# Design review of a minibinder against a PIN domain protein

The target is a PIN domain-containing protein from the Terrabacteria group: MNQEIIVDTSALIAFFVKSETNHQIAKQYVLNNYHYRWVILETVFDETVTWIRTKISSSASIKIGQILRTEHRYVTISDQDDQAVWEAFCKYDDKKWSYTDCSILVMANRLNICEVFAFDEHIRQMKGLGIICLPNLK

The starting design is a helical minibinder of 72 residues: MSSLAEEVARALRGKPSEAEAHAFVEEIGRRLDLSGFDPVDLYVFLRRLYIAIRSGDEERLRALIEEAERRQ

Structure prediction before any mutation:
């Protein structure tokens, strides 16, 4: 079975956008870990391609979207799982976690994938919930 | 026909383990001049190599190596 890692919007933007602060770290991590199969949640896909269209260009957004949909594991969220995401969003009302962040938490448990590629402090805050945020930045 | 492509095709006789496939990709990367690839193209290429090696897809592997050689 191929190793799988859930990928957050922050990591995708860092890897695909050369001007991002974390670009070099993201590049090094990705090129040293090409054996991972990325798991792209539809919530993350939505955020990523919309951001890139708005901030970069439509042509870049389409190219990147094609890579995300064809080279990796694209995962839609069922109605039942989406209800669980809403419940997590309501439960963690003392956090600043976006709906997308909550979808990562829920789907990590659903898919039994504890590793998440991200540069987002919100994902690092999920460590006590069994989430391993990579790469490990001290 | 490239000698690298032939060499690697022969090595696919058994399906390599994850560790063996990773080592194979690294060796191919050392033999090819990939300096002209931007990070996204390089990632996609290395990943496609890895998948072809793990699946024992000799024809796909040859095509990938030959395409990279033409870009040099």
């Amino acid at each position: 079975m191929n190793q799988e890692i859930i990928v957050d919007t922050s990591a995708l933007i860092a890897f695909f956008v050369k001007s991002e602060t974390n670009h070099q770290i993201a590049k090094q991590y990705v090129l040293n870990n090409y054996h991972y199969r990325w798991v792209i949640l539809e919530t993350v896909f939505d955020e990523t391609v919309t951001w890139i269209r708005t901030k970069i260009s439509s042509s870049a957004s389409i190219k990147i979207g094609q890579i995300l949909r064809t080279e990796h594991r694209y995962v839609t969220i069922s109605d039942q799982d989406d209800q669980a995401v809403w419940e997590a969003f309501c439960k963690y009302d003392d956090k600043k976690w976006s709906y997308t962040d909550c979808s990562i938490l829920v789907m990590a448990n659903r898919l039994n994938i504890c590793e998440v590629f991200a540069f987002d402090e919100h994902i690092r805050q999920m460590k006590g919930l069994g989430i391993i945020c990579l790469p490990n930045l001290k | 026909m490239s000698s690298l492509a032939e060499e690697v095709a022969r090595a696919l006789r058994g399906k390599p383990s994850e560790a063996e496939a990773h080592a194979f990709v690294e060796e191919i990367g050392r033999r090819l001049d990939l300096s002209g690839f931007d990070p996204v193209d390089l990632y996609v290429f290395l990943r496609r190599l890895y998948i072809a090696i793990r699946s024992g897809d000799e024809e796909r592997l040859r095509a990938l190596i030959e395409e990279a050689e033409r870009r040099q």

The site combines helical target residues, including F15, F16, K27, V30 and L31, with a loop carrying Y34, H35 and Y36. That loop leads into the strand residues R37 and W38, and another loop supplies E71 and H72.

The binder meets this surface mainly through helix 3. Its P39 lies against target K27, V40 against F15 and F16, and L42 against L31, while Y43 sits among mostly aromatic target residues. Further along, binder L46 and Y50 touch target Y34, R47 hydrogen-bonds to the backbone of that loop, and R48 pairs with target E71. From helix 2, binder H22, V25 and E26 also reach target Y34.

All structures and outcomes here come from computational prediction, and binding has not been measured. Each trial is compared with the reference, the best design up to that point.

## Trial 1: Y43V

Y43V is predicted to destabilize the complex severely. In the reference, binder Y43 nestles among target F15, V30, Y34, W38 and H72, and forms a hydrogen bond with H72. With valine, the binder cannot be placed reliably, so there are no new contacts to inspect. A short, branched side chain probably cannot fill the space of the ring, and it has no hydroxyl to offer the histidine. Y43 stays.

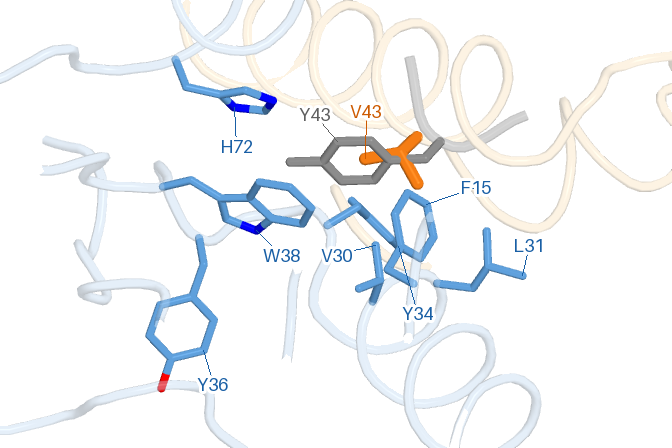
The Y43V swap, with the old side chain in gray, the new one in orange, and target residues including F15, V30, Y34, W38 and H72 in blue. The close-ups each come from a single predicted structure, whose polar contacts are dashed; the discussion ignores those that don't recur across predictions.

## Trial 2: L46R/R48H

Predicted affinity is far lower with L46R/R48H. Binder L46 normally rests against target Y34, and binder R48 forms a salt bridge with target E71; the variant has no dependable binding geometry. Arginine brings bulk and charge to a nonpolar contact, while histidine is shorter than arginine and mostly uncharged. Either swap could be responsible, and neither is kept.

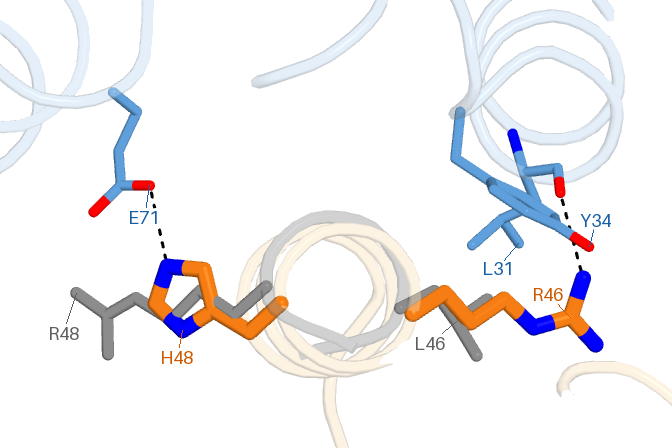
The L46R/R48H swaps with target L31, Y34 and E71.

## Trial 3: L12I

L12I is computed to be about neutral. The position lies in binder helix 1, and neither leucine nor isoleucine makes lasting contact with the target. Exchanging similar hydrophobic residues there appears to leave the binding face alone. The starting design remains the reference.

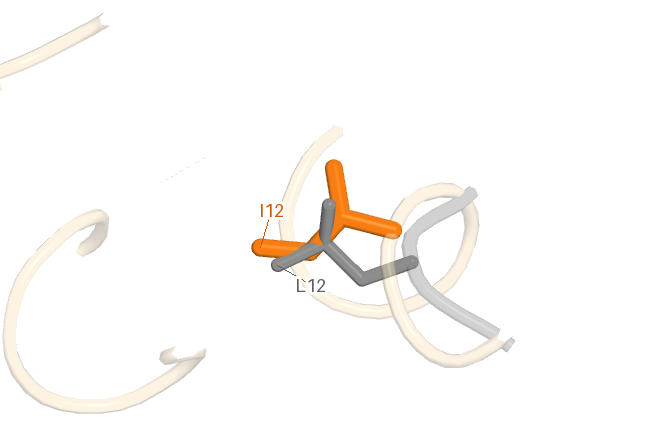
The L12I swap, with no target residue near enough to show.

## Trial 4: L46I/R47E

The pair L46I/R47E is computed to be strongly unfavorable. In the reference, binder L46 touches target Y34, while binder R47 hydrogen-bonds to the backbone of target Y34 and Y36 and lies along R37. The variant's position on the target is too uncertain to describe. Glutamate cannot donate hydrogen bonds as arginine does, and isoleucine branches closer to the helix backbone than leucine. Both may contribute, and the pair is dropped.

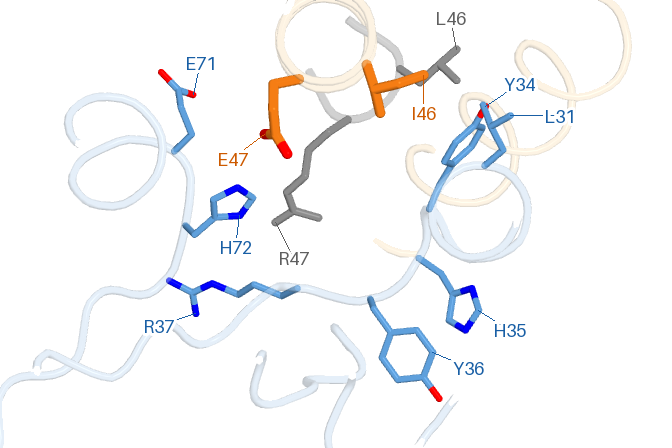
The L46I/R47E swaps with target residues including Y34, H35, Y36, R37 and E71.

## Trial 5: D38G

D38G leaves predicted affinity essentially unchanged. Binder D38 sits in the loop before helix 3 and only grazes target K18; glycine makes no persistent contact. Although aspartate and lysine carry opposite charges, such a marginal encounter seems to contribute little. The reference keeps D38.

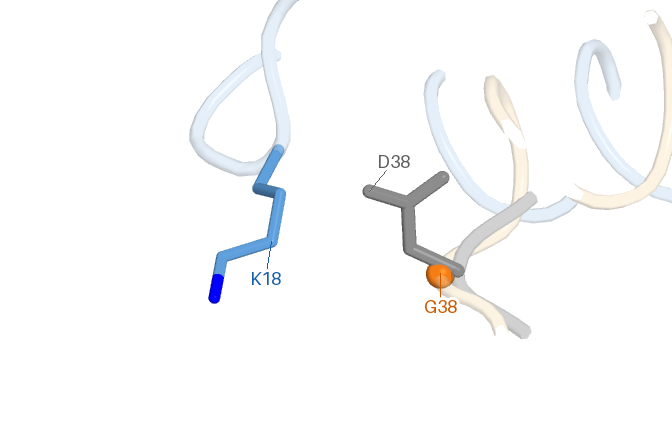
The D38G swap beside target K18.

## Trial 6: L42F

With L42F, predicted affinity is lower. Phenylalanine meets target L31 from helix 3, as leucine does, and binder R47 gains a contact with target H72. The contacts therefore do not explain the decline. One possibility is that a broad, rigid ring fits this space less comfortably than an aliphatic chain. L42 is retained.

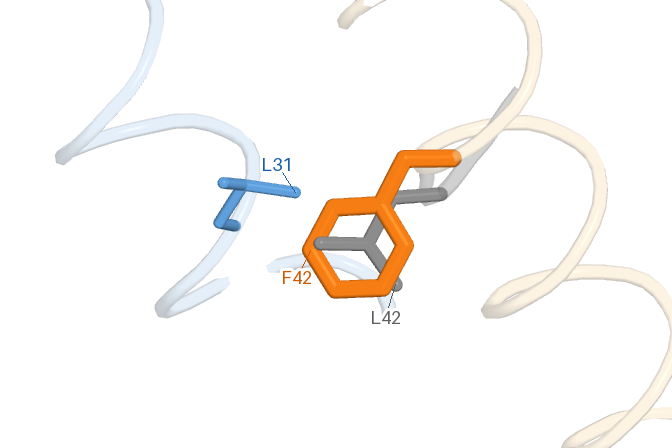
The L42F swap next to target L31.

## Trial 7: V25M/R48K

V25M/R48K is predicted to destabilize the complex. In helix 2, methionine preserves valine's contact with target Y34, but binder E26 loses its hydrogen bond to that tyrosine and binder Y43 no longer rests against it. At position 48, lysine scarcely reaches target E71, and the salt bridge disappears despite the conserved charge. Crowding around target Y34 and the shorter reach of lysine are both plausible causes. Neither swap goes forward.

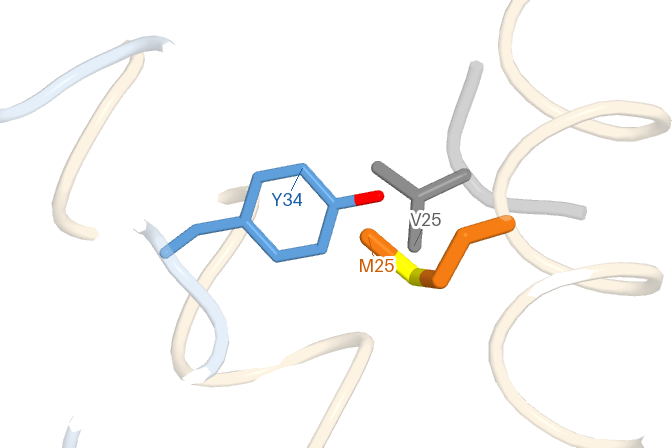
The V25M swap with target Y34.

## Trial 8: V44L

V44L is predicted to stabilize the complex. Valine at this helix 3 position only brushes target E71, whereas leucine settles against both I67 and E71. The extra carbon probably lets it reach the nonpolar surface offered by the isoleucine and the stem of the glutamate. The gain comes even though binder E26 loses its hydrogen bond to target Y34 and binder R47 loses contact with target R37. The V44L design becomes the reference.

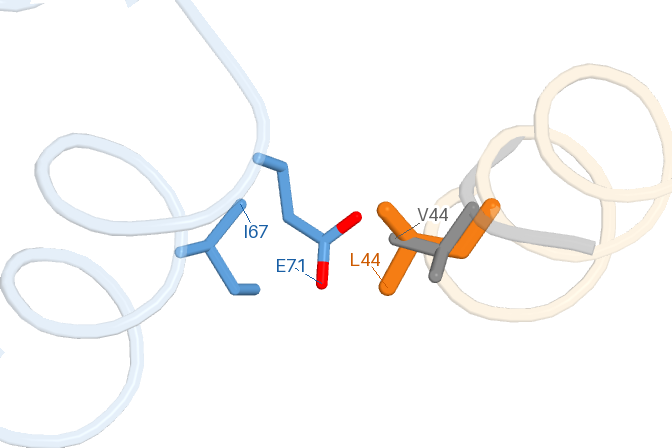
The V44L swap with target I67 and E71.

## Trial 9: L42M

Predicted affinity holds about level with L42M. Methionine lies against target L31, just as leucine does. Together with the phenylalanine result, this suggests that binder position 42 accepts a flexible aliphatic chain more readily than an aromatic ring. With no clear gain, the reference keeps leucine.

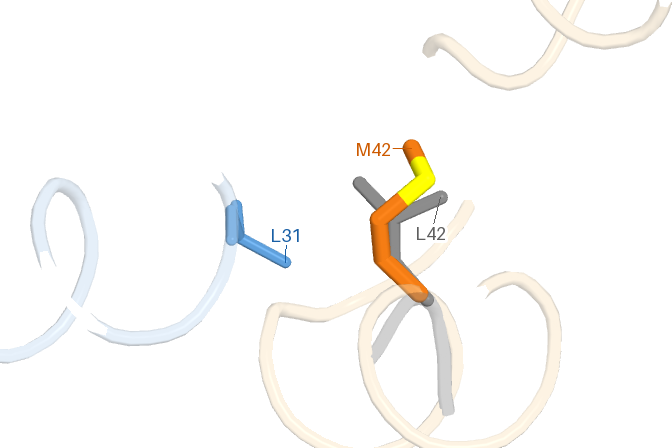
The L42M swap beside target L31.

## Trial 10: E26D/L61A

E26D/L61A is computed to be favorable. Binder E26 has no stable partner on the target in the current reference, but the shorter aspartate hydrogen-bonds to target Y34. Nearby, binder H22 trades its earlier hydrogen bond with Y34 for one involving the backbone. Position 61, in helix 4, stays out of the interface as either leucine or alanine.

Aspartate may hold its carboxylate in place more easily because it has fewer rotatable bonds, although an indirect effect of L61A cannot be excluded. Both swaps join V44L in the reference.

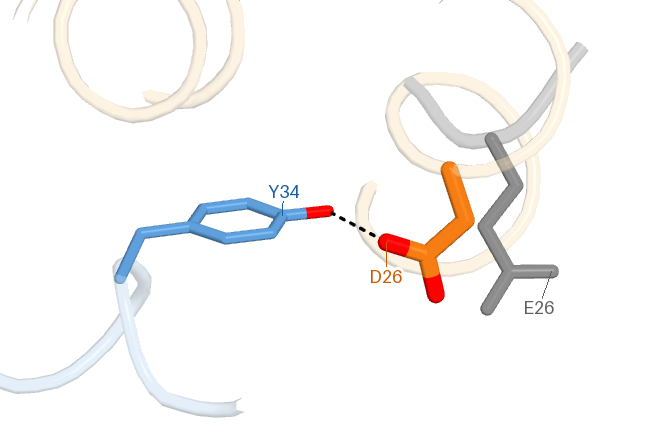
The E26D swap with target Y34.

## Trial 11: H22I

Predicted affinity is higher with H22I. The histidine in binder helix 2 touches target Y34 and H35; isoleucine keeps the H35 contact and the backbone hydrogen bond to Y34, but no longer leans on the tyrosine. Meanwhile, binder R47 gains a hydrogen bond to the backbone of target H35 and recovers its contact with R37. The benefit may thus be indirect, with isoleucine letting the target loop sit better against helix 3. H22I is carried forward.

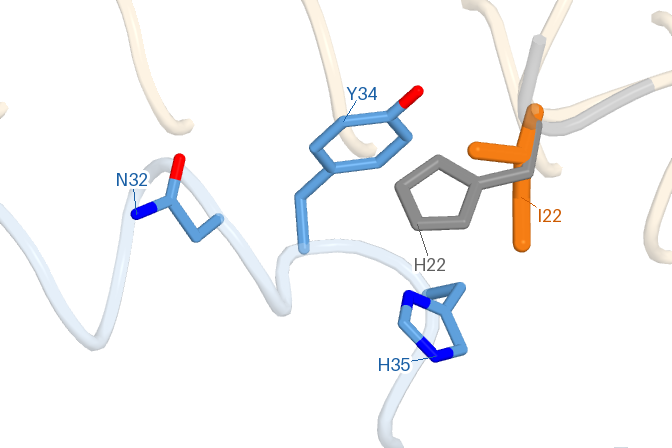
The H22I swap with target N32, Y34 and H35.

## Trial 12: R47E

On its own, R47E is computed to be unfavorable. Binder R47 hydrogen-bonds to the backbone of target Y34, H35 and Y36 and lies against R37 and H72. Glutamate gives up these contacts and puts a negative charge near target E71, while binder Y43 loses its hydrogen bond to H72. Missing hydrogen bonds and charge repulsion probably both matter.

The penalty is smaller than for L46I/R47E, but the reference has changed since then, so the difference cannot be assigned to L46I. R47 stays.

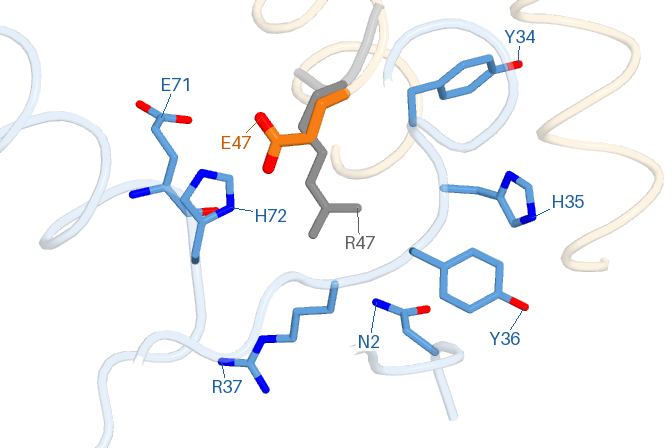
The R47E swap with target residues including Y34, H35, Y36, R37, E71 and H72.

## Trial 13: K15R/L46M

K15R/L46M makes little difference to the predicted stability of the complex. Binder position 15 is in a loop and does not engage the target with either side chain. Methionine at 46 maintains leucine's contact with target Y34, suggesting that another flexible, nonpolar chain can cover the ring. The reference is unchanged.

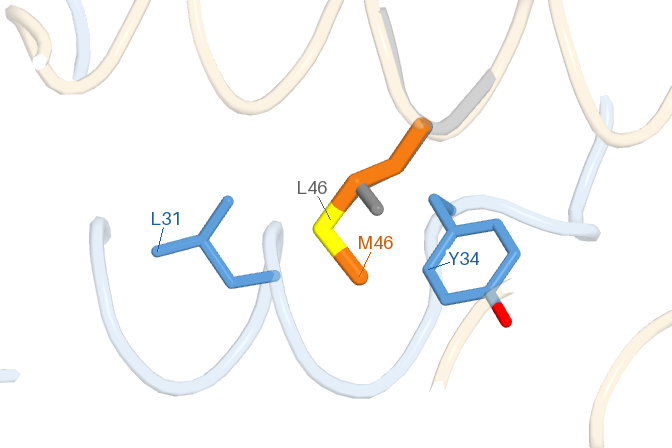
The L46M swap with target L31 and Y34.

## Trial 14: E67D

The computed effect of E67D is negligible. Neither acid at this position in binder helix 4 holds a contact with the target. Binder R47 loses its hydrogen bond to the backbone of target H35 without an evident cost, which cautions against crediting that bond alone for the H22I result. The swap is not adopted.

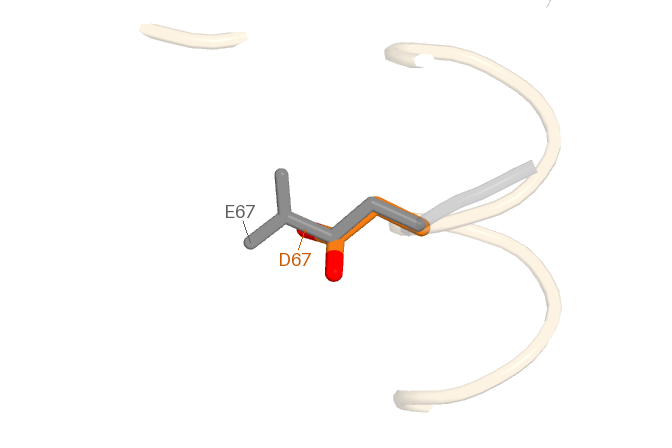
The E67D swap, with no target residue within drawing range.

## Trial 15: D26I/R48N

Predicted affinity falls sharply with D26I/R48N. Isoleucine cannot reproduce the hydrogen bond from binder D26 to target Y34, and the short, neutral asparagine cannot replace the salt bridge from binder R48 to target E71. Each new residue only skims the former partner. Binder R47 also loses its bond to the target H35 backbone and its contact with R37. Removing polar interactions from both helices at once probably explains the large drop, though their shares are unknown. Both swaps are discarded.

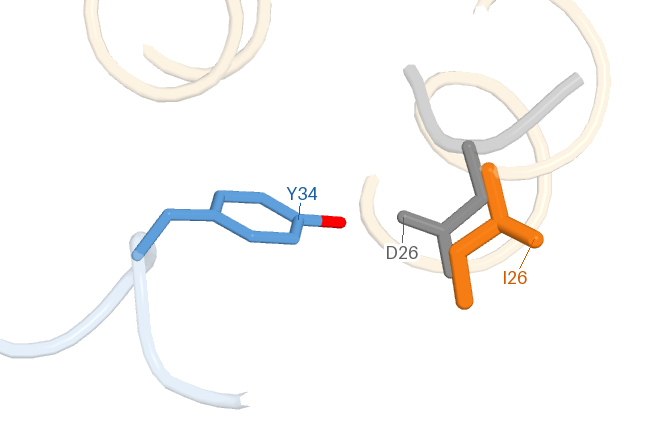
The D26I swap beside target Y34.

## Trial 16: D57N

D57N is predicted to neither stabilize nor destabilize the complex appreciably. This binder loop position makes no consistent target contact before or after the swap, so its negative charge seems unimportant to the interface. The reference keeps D57.

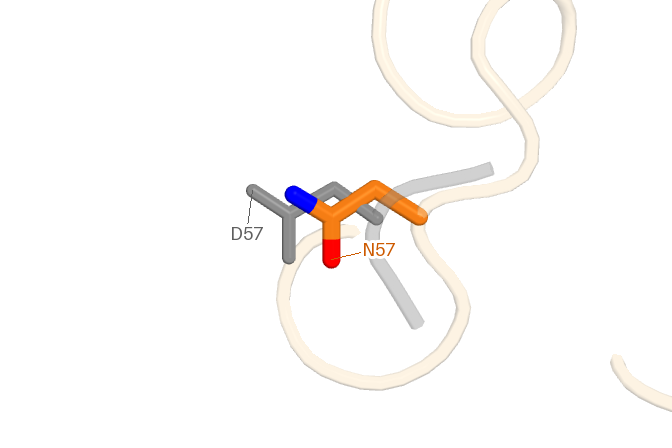
The D57N swap, with no target residue close enough to appear.

## Trial 17: A11L/L46M

With A11L/L46M, predicted affinity is about the same. Position 11, in binder helix 1, remains outside the interface, and methionine at 46 again takes over leucine's contact with target Y34. Elsewhere, binder D26 gains packing against Y34 and binder D33 forms a salt bridge with target K27, while binder R47 loses its bond to the target H35 backbone and its contact with R37. These shifts may cancel, or each may matter little. The reference stands.

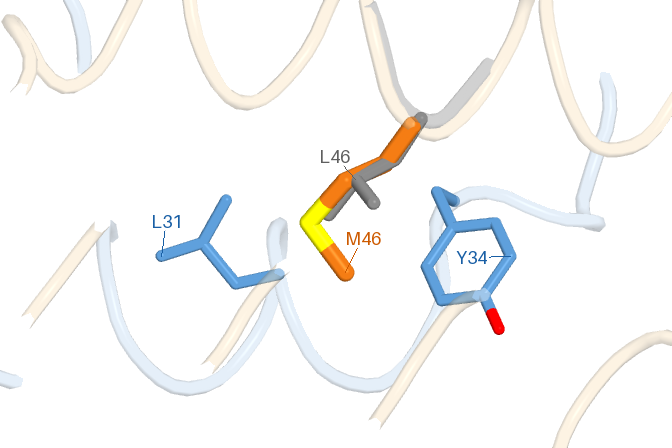
The L46M swap alongside target L31 and Y34.

## Trial 18: F24V/S55T

F24V/S55T is computed to be roughly neutral. Binder positions 24 and 55 belong to helices 2 and 3, which form the interface, yet neither the old nor the new side chains engage the target. That probably explains why even the loss of an aromatic ring has so little effect. Neither swap is kept.

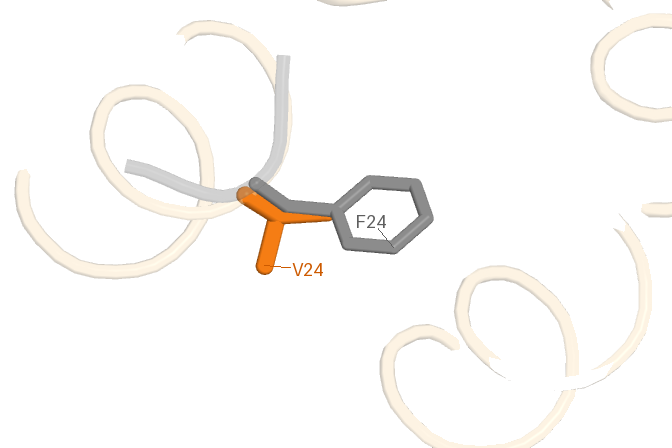
The F24V swap, with no target residue near enough to draw.

## The resulting design

The best design is the reference established in trial 11, which carries H22I/E26D/V44L/L61A. Its predicted affinity is much higher than that of the starting design, and its interface is modelled with confidence.

Its sequence is: MSSLAEEVARALRGKPSEAEAIAFVDEIGRRLDLSGFDPVDLYLFLRRLYIAIRSGDEERARALIEEAERRQ

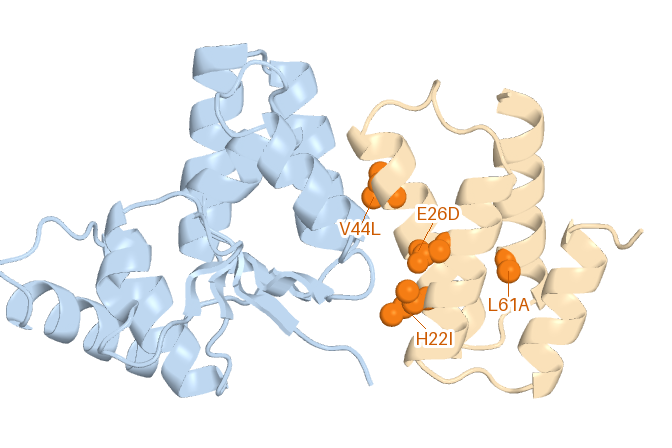
The whole final complex, with the target in pale blue, the binder in pale orange, and side chains that differ from the start as orange spheres.

## What this target wants from a binder

The predictions favor a helix that presents tyrosine at binder position 43 to the aromatic cluster around target F15, W38 and H72, and arginine at 47 to the backbone of target Y34 through Y36. Single swaps support both choices. Leucine is preferred over valine at 44, apparently because it reaches target I67. Leucine or methionine serves at 42 and 46, against target L31 and Y34 respectively. Binder P39, V40 and Y50 complete this face but remain untested.

On helix 2, the predictions favor isoleucine over histidine at 22, beside target H35. They also point to valine at 25 and aspartate at 26 for target Y34, and to arginine at 48 in helix 3 for target E71, although that evidence comes only from paired swaps.

The predictions argue against a small side chain at 43, an acid at 47 and an aromatic ring at 42. Arginine or isoleucine at 46 is suspect, but neither is tested alone. Trials confined to positions outside the interface leave predicted affinity about where it is.